Redesigning a minibinder for a STAS domain-containing protein

How can one small protein cover greasy side chains on a helix, pair with the backbone of a neighboring strand and accommodate the charges nearby? This is the problem posed by our target, a STAS domain-containing protein from Hyphomicrobiales. Burying nonpolar surface is generally favorable, but polar groups that lose their water need new partners.

Target sequence: MPRSTETECGPCTTAEREAALGEDMIAAAPPRPETHAVVIGHRTLPLVLTLMHRGCAAVAGLQLGTRAPDSEPADLAWIADPRTDAELHAAMEAACHRIGPQGRVVLDVTSLAQAGGLAAVQRLITAFGLSVASIGDSSLHLILVATRAPTMARAA

Starting 64-residue minibinder: ERKIKKKLRKILKKAENGDNEEVMKEFKEVLQKYFKERGGRFNFSFDSKEELLDAIEFFLKIIE

All structures and binding changes here are computed by a model, not measured. Each mutant is made from, and compared with, the best design so far. Replacements are always in the binder, and target residues are identified as such.

Q: Binder F42, on the strand, rests against target M52, and F59, in the third helix, against target L49. What does F42→M + F59→L do?

A: It is predicted to impair binding and is dropped. M42 reaches target V48, L49 and M52, and L59 still meets target L49, but polar links to target Q63 and E16 disappear. These losses, or the missing aromatic bulk, may outweigh the methionine's wider reach.

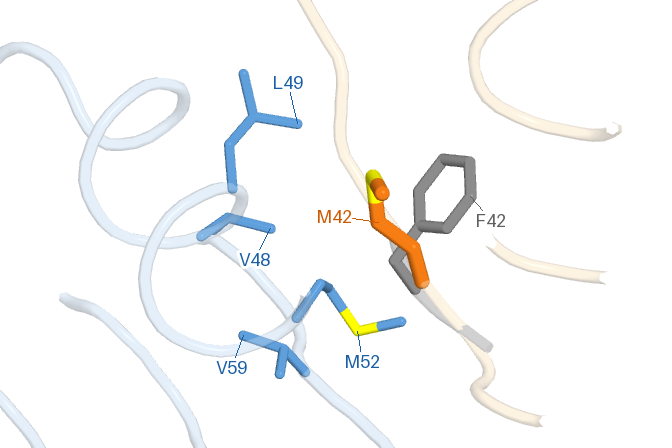
F42→M beside target V48, L49, M52 and V59, with the old side chain gray, the new one orange and target residues blue. Each close-up shows one of several predicted models, with close polar atoms joined by dashes; the text counts only contacts that most of the models share.

Q: F27, in the second helix, grazes target L45 and L49, while loop residue G40 brushes target M52, C56 and A57. How does F27→L + G40→N fare?

A: It scores below the starting design. The model cannot place this mutant reliably, so its contacts offer no explanation.

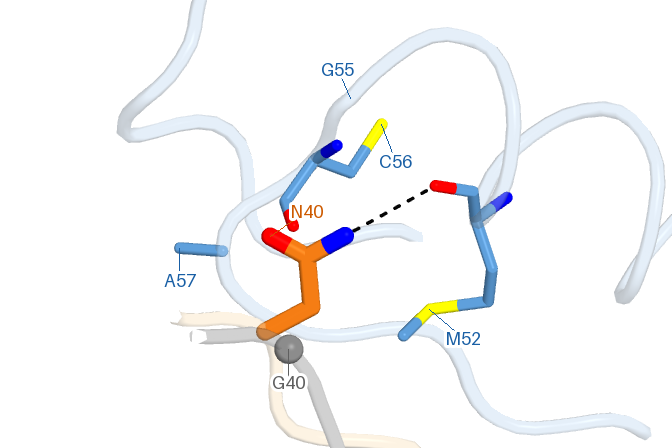
G40→N near target M52, G55, C56 and A57.

Q: Y34 skims target H53, and F35 covers target L49, M52 and H53. N43 pairs with the backbone of target V59 and G61 beside A60, and E51 meets target R43 and hydrogen-bonds to target Q63. What about Y34→A + F35→V + N43→T + E51→R?

A: It is expected to hurt greatly, and no dependable arrangement emerges. Shrinking the aromatic residues and putting a positive charge near target R43 are both plausible causes.

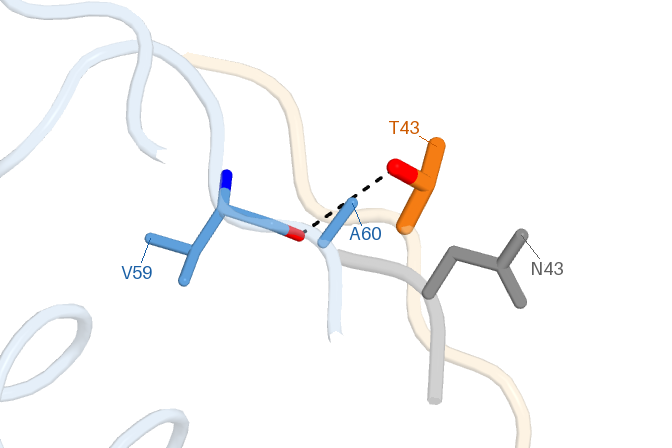
N43→T with target V59 and A60.

Q: With Y34 at the fringe of target H53 and F59 against target L49, what follows from Y34→I + F59→W?

A: The pair is predicted to destabilize the complex severely. The binder's placement is uncertain, so crowding by the larger tryptophan is only a guess.

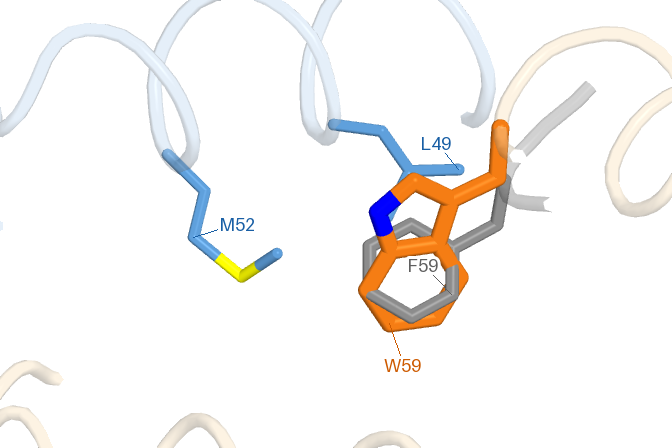
F59→W with target L49 and M52.

Q: N43 lies along target V59, A60 and G61, and E51 sits against target R43 and Q63. How does N43→L + E51→Q compare?

A: It scores below the starting design. L43 preserves the strand pairing, and Q51 stays against target R43 but lacks the hydrogen bond to target Q63. Removing a negative charge beside the arginine may contribute.

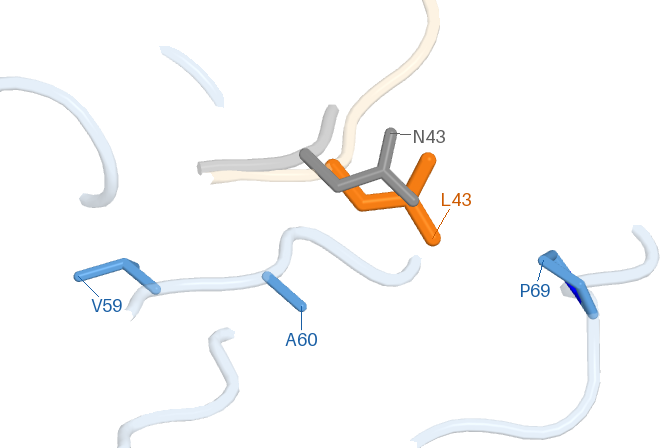
N43→L near target V59, A60 and P69.

Q: Loop residue S45 hydrogen-bonds to target Q63. What happens with S45→M?

A: Predicted binding is about unchanged, and serine stays. M45 only brushes target Q63 and E51 also loses its bond there, while D54 gains contact with target T14. These bonds may be worth little, or the new contact may compensate.

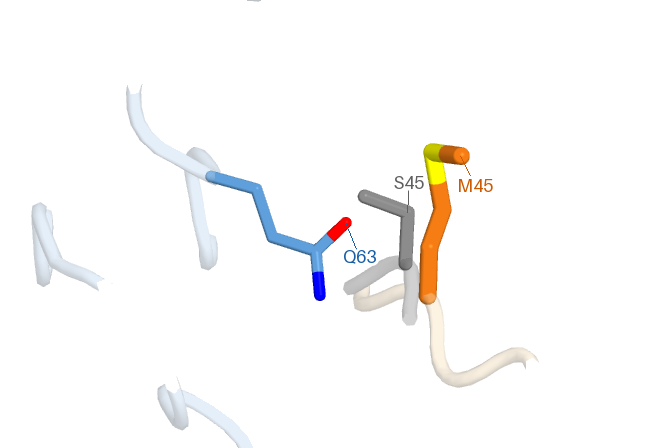
S45→M beside target Q63.

Q: F59 leans on target L49. What does adding a hydroxyl, through F59→Y, do?

A: It is predicted to impair binding. Y59 still meets target L49 and now hydrogen-bonds to target H53, but binder F35, F58 and I62 all lose contact with that leucine. A new hydrogen bond apparently fails to repay the disturbed nonpolar packing.

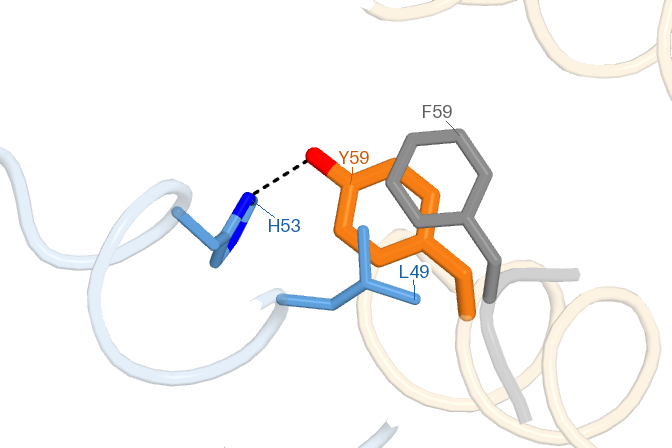
F59→Y with target L49 and H53.

Q: G40 makes only glancing contact with target M52, C56 and A57. What is the effect of G40→Q?

A: It is predicted to improve binding and gives the new best design so far. Q40 hydrogen-bonds to the backbone of target M52 and C56 and nestles against target M52 and G55, while D54 picks up target T14. Glutamine probably satisfies backbone groups at the end of the target helix that glycine cannot reach.

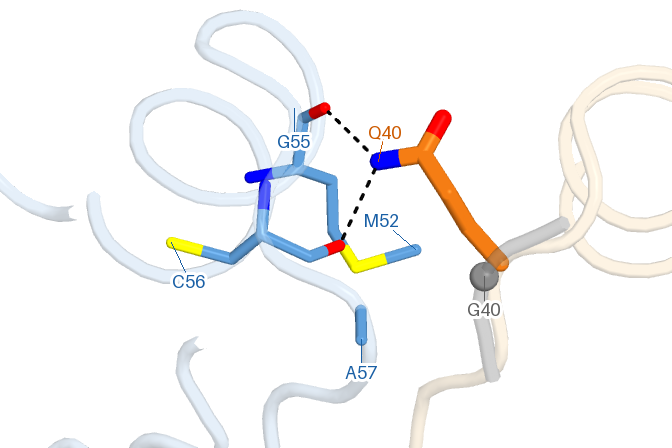
G40→Q near target M52, G55, C56 and A57.

Q: F44, just past the binder's strand, touches target L45. How does F44→L fare?

A: It scores about level with the best design so far and is not kept. L44 touches target L45 and V48, while F35 loses target L49. Nonpolar character may matter more here than an aromatic ring.

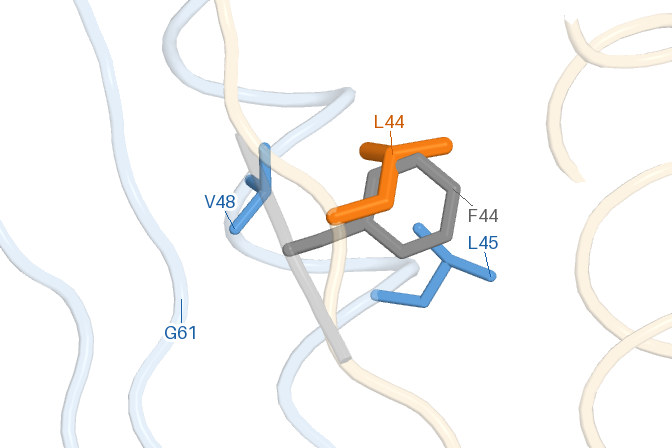
F44→L with target L45, V48 and G61.

Q: F42 contacts target M52, while D54, in the third helix, touches target T14 and forms a salt bridge with target R43. What does F42→M + D54→E do?

A: It is predicted to stabilize the complex, and both replacements are carried forward. M42 keeps target M52, and E54 keeps the salt bridge but leaves target T14, so the contacts do not explain the gain. M42 also appeared in a losing mutant, which suggests that its companions matter.

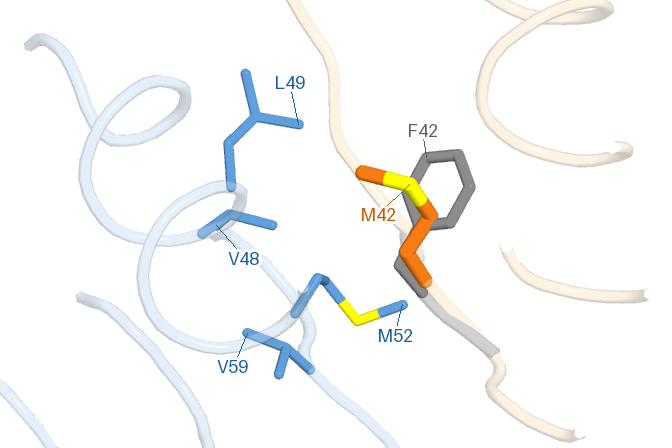
F42→M among target V48, L49, M52 and V59.

Q: Q40 bonds to the backbone of target M52 and C56, and M42 contacts target M52. D47 grazes target Q63, and E51 now only skims target R43 and Q63. What about Q40→H + M42→K + D47→N + E51→N?

A: This mutant scores far below the best design so far. K42 bonds to the backbone of target C56, but H40 and N51 find no lasting partners. The binder shifts, with R41 losing its strand pairing and S45 pairing with target V59 instead. Losing the glutamine's bonds and placing a charge against nonpolar surface may both contribute.

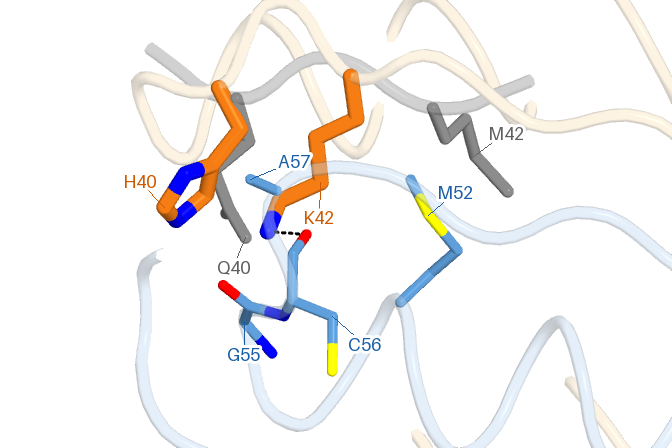
M42→K and Q40→H near target M52, G55, C56 and A57, with the old binder laid onto the new pose.

Q: F35 touches target M52, D47 and E51 lie lightly by target Q63, and F58 spans target A15, E18, A19, P46 and L49. What follows from F35→R + D47→L + E51→Q + F58→L?

A: It is expected to hurt badly. L47 settles against target Q63, but R35 scarcely reaches target M52, and L58 gives up target E18 and L49. Thinner coverage of the target's helices is a likely cost.

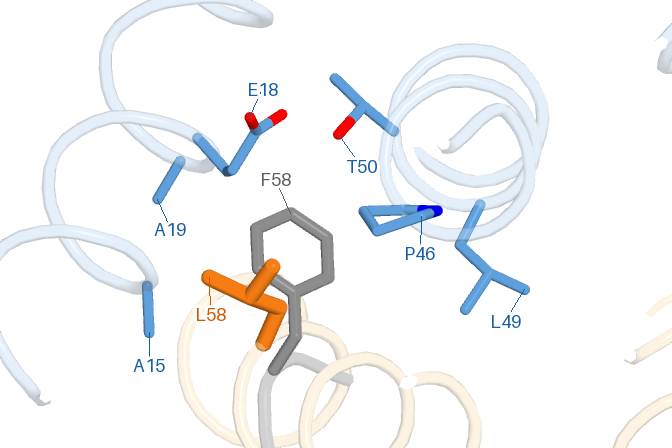
F58→L with target A15, E18, A19, P46, L49 and T50.

Q: R41 pairs with the backbone of target A57 and V59, touches target A58 and forms a salt bridge with target E72. What does R41→Q do?

A: It is expected to make little difference and is not adopted. Q41 loses the salt bridge but retains the rest, and M42 gains target V48. The backbone pairing seems to matter more than the charge.

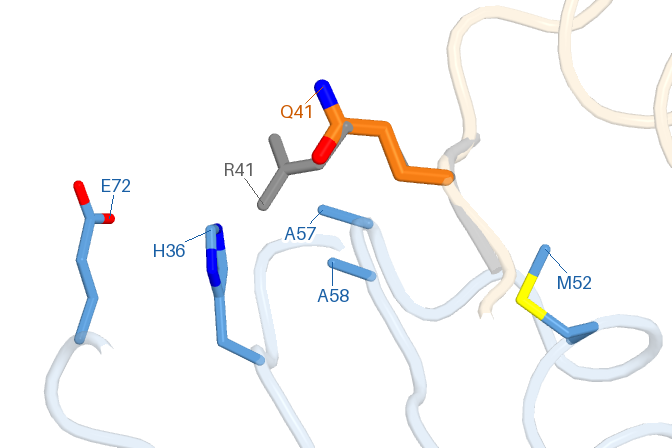
R41→Q near target H36, M52, A57, A58 and E72.

Q: F27 and F44 both contact target L45, R41 pairs with the target strand, and F59 meets target L49. How does F27→I + R41→A + F44→E + F59→I compare?

A: It is predicted to impair binding sharply. A41 maintains the pairing, but I27 and I59 make no consistent contact. E44 hydrogen-bonds to target T44 and the backbone of target L45 and G61, which probably cannot offset the lost rings and the cost of burying a charge.

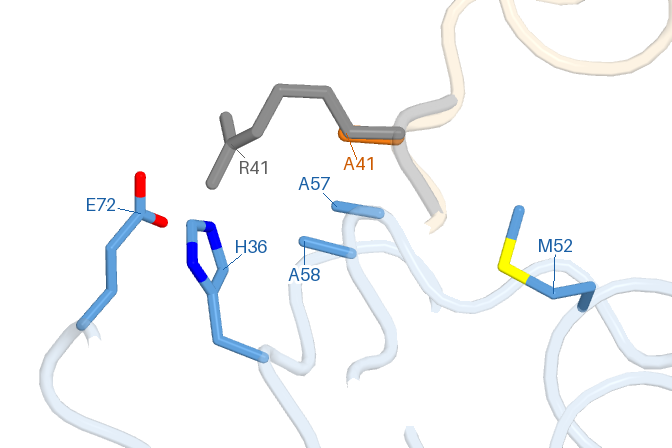
R41→A near target H36, M52, A57, A58 and E72.

Q: R41 lies along the target strand, E51 brushes target R43 and Q63, F58 stretches from target A15 across to L49, and K61 grazes target E16. What happens with R41→I + E51→D + F58→L + K61→Q?

A: The set is predicted to destabilize the complex. I41 keeps the pairing and D51 gains a salt bridge to target R43, but Q61 has no regular partner and L58 holds only target P46 and L49. Reduced coverage at position 58 is again a suspect, though it is not tested alone.

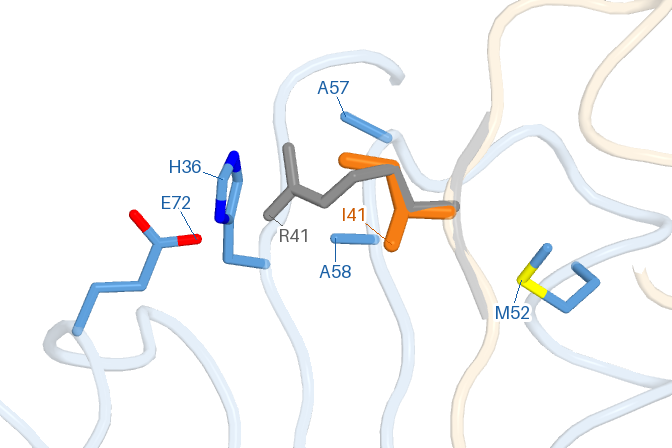
R41→I near target H36, M52, A57, A58 and E72.

Q: I62, near the binder's end, touches target L49 and H53, and its backbone hydrogen-bonds to that histidine. What does I62→V do?

A: It is expected to hurt. V62 still touches target H53 but loses the hydrogen bond and the contact with target L49. Valine, one carbon smaller, may be too short to span both residues.

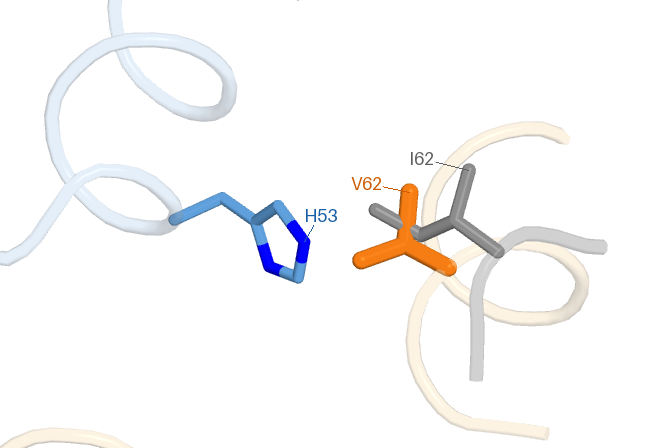
I62→V beside target H53, with the old binder laid onto the new pose.

Q: R41 and N43 pair with the target strand, F58 covers target A15, E18, A19, P46 and L49, and I63 just reaches target H53. How does R41→Y + N43→V + F58→H + I63→T fare?

A: It scores above the best design so far, and all four replacements are kept. Y41 and V43 preserve the pairing, and T63 rests on target H53. H58 lies against target E18, A19 and P46, hydrogen-bonding to target T50 and the backbone of target P46. A polar ring and residues that favor strands could both help, even though E54 now sits near the like charge of target E18. No single replacement can take the credit.

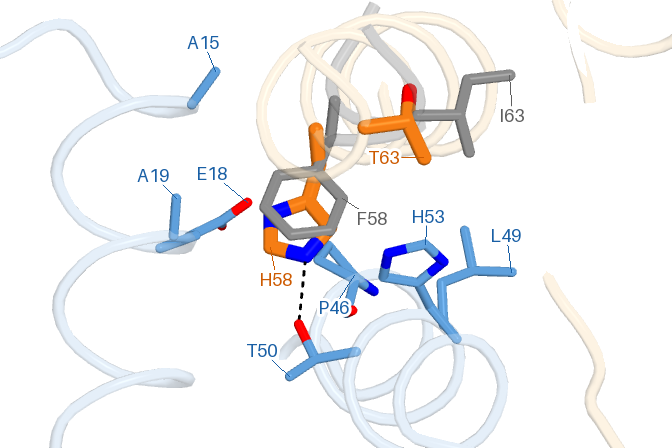
F58→H and I63→T with target A15, E18, A19, P46, L49, T50 and H53.

Q: E1, the binder's first residue, has only a faint contact with target H53. What comes of reversing its charge with E1→R?

A: It is predicted to impair binding. R1 has no persistent contact with the target, and the interface offers no clear explanation.

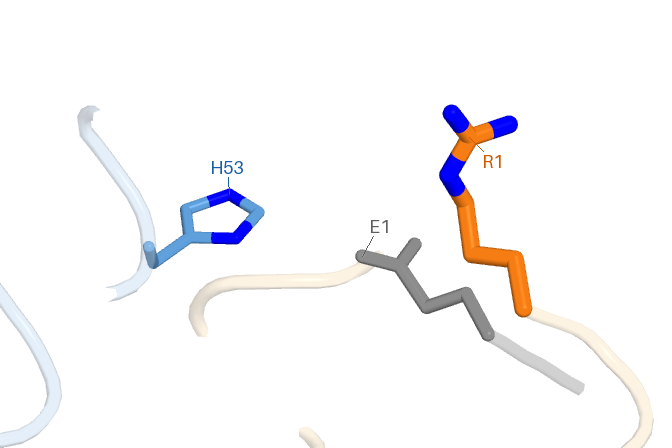
E1→R with target H53.

Q: L31 contacts target L49, R38 skims target M52 and H53, and Y41 and V43 pair with the target strand. What about L31→F + R38→Q + Y41→K + V43→D?

A: It scores below the best design so far. F31 still meets target L49, Q38 loses touch with the target, the pairing holds, and K41 forms a salt bridge with target E72. Aspartate's poor fit to strands is one possible cause, but the contacts do not settle it.

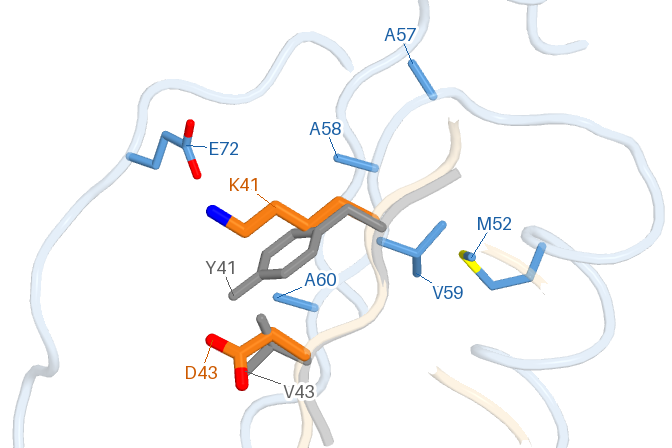
Y41→K and V43→D near target M52, A57, A58, V59, A60 and E72.

The best design overall carries G40→Q + R41→Y + F42→M + N43→V + D54→E + F58→H + I63→T, and in predicted binding it scores far above the start.

Final sequence: ERKIKKKLRKILKKAENGDNEEVMKEFKEVLQKYFKERGQYMVFSFDSKEELLEAIEHFLKITE

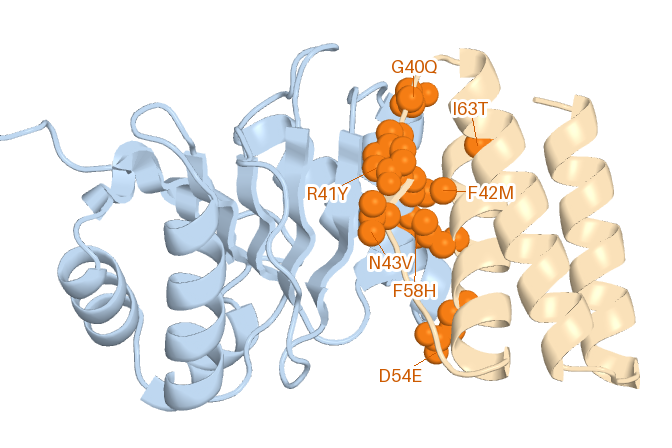
The whole final complex, with the target pale blue, the binder pale orange and side chains that differ from the start as orange spheres.

The predictions favor a binder that pairs its strand with target A57, V59 and G61 through the backbone at positions 41 and 43. Many side chains preserve this pairing. Tyrosine and valine serve in the best design, and a salt bridge to target E72 appears dispensable. Just before the strand, glutamine at 40, bonding to the backbone of target M52 and C56, is the only replacement predicted to help on its own.

Over target L45, V48, L49 and M52, the predictions favor nonpolar side chains: binder F27, L31, F35, M42, F46, A55 and F59, with phenylalanine or leucine at 44. Around this patch, the favored design has glutamate at 54 facing target R43, a histidine ring at 58 that both packs and hydrogen-bonds by target P46 and T50, and I62 and T63 against target H53.

The predictions disfavor tyrosine at 59, valine at 62 and arginine at 1. Less directly, the combined mutants argue against charges at 35, 42 and 44, leucine at 58 and resizing F59. An added hydrogen bond or salt bridge is not by itself expected to help, particularly when nonpolar packing is lost to make it.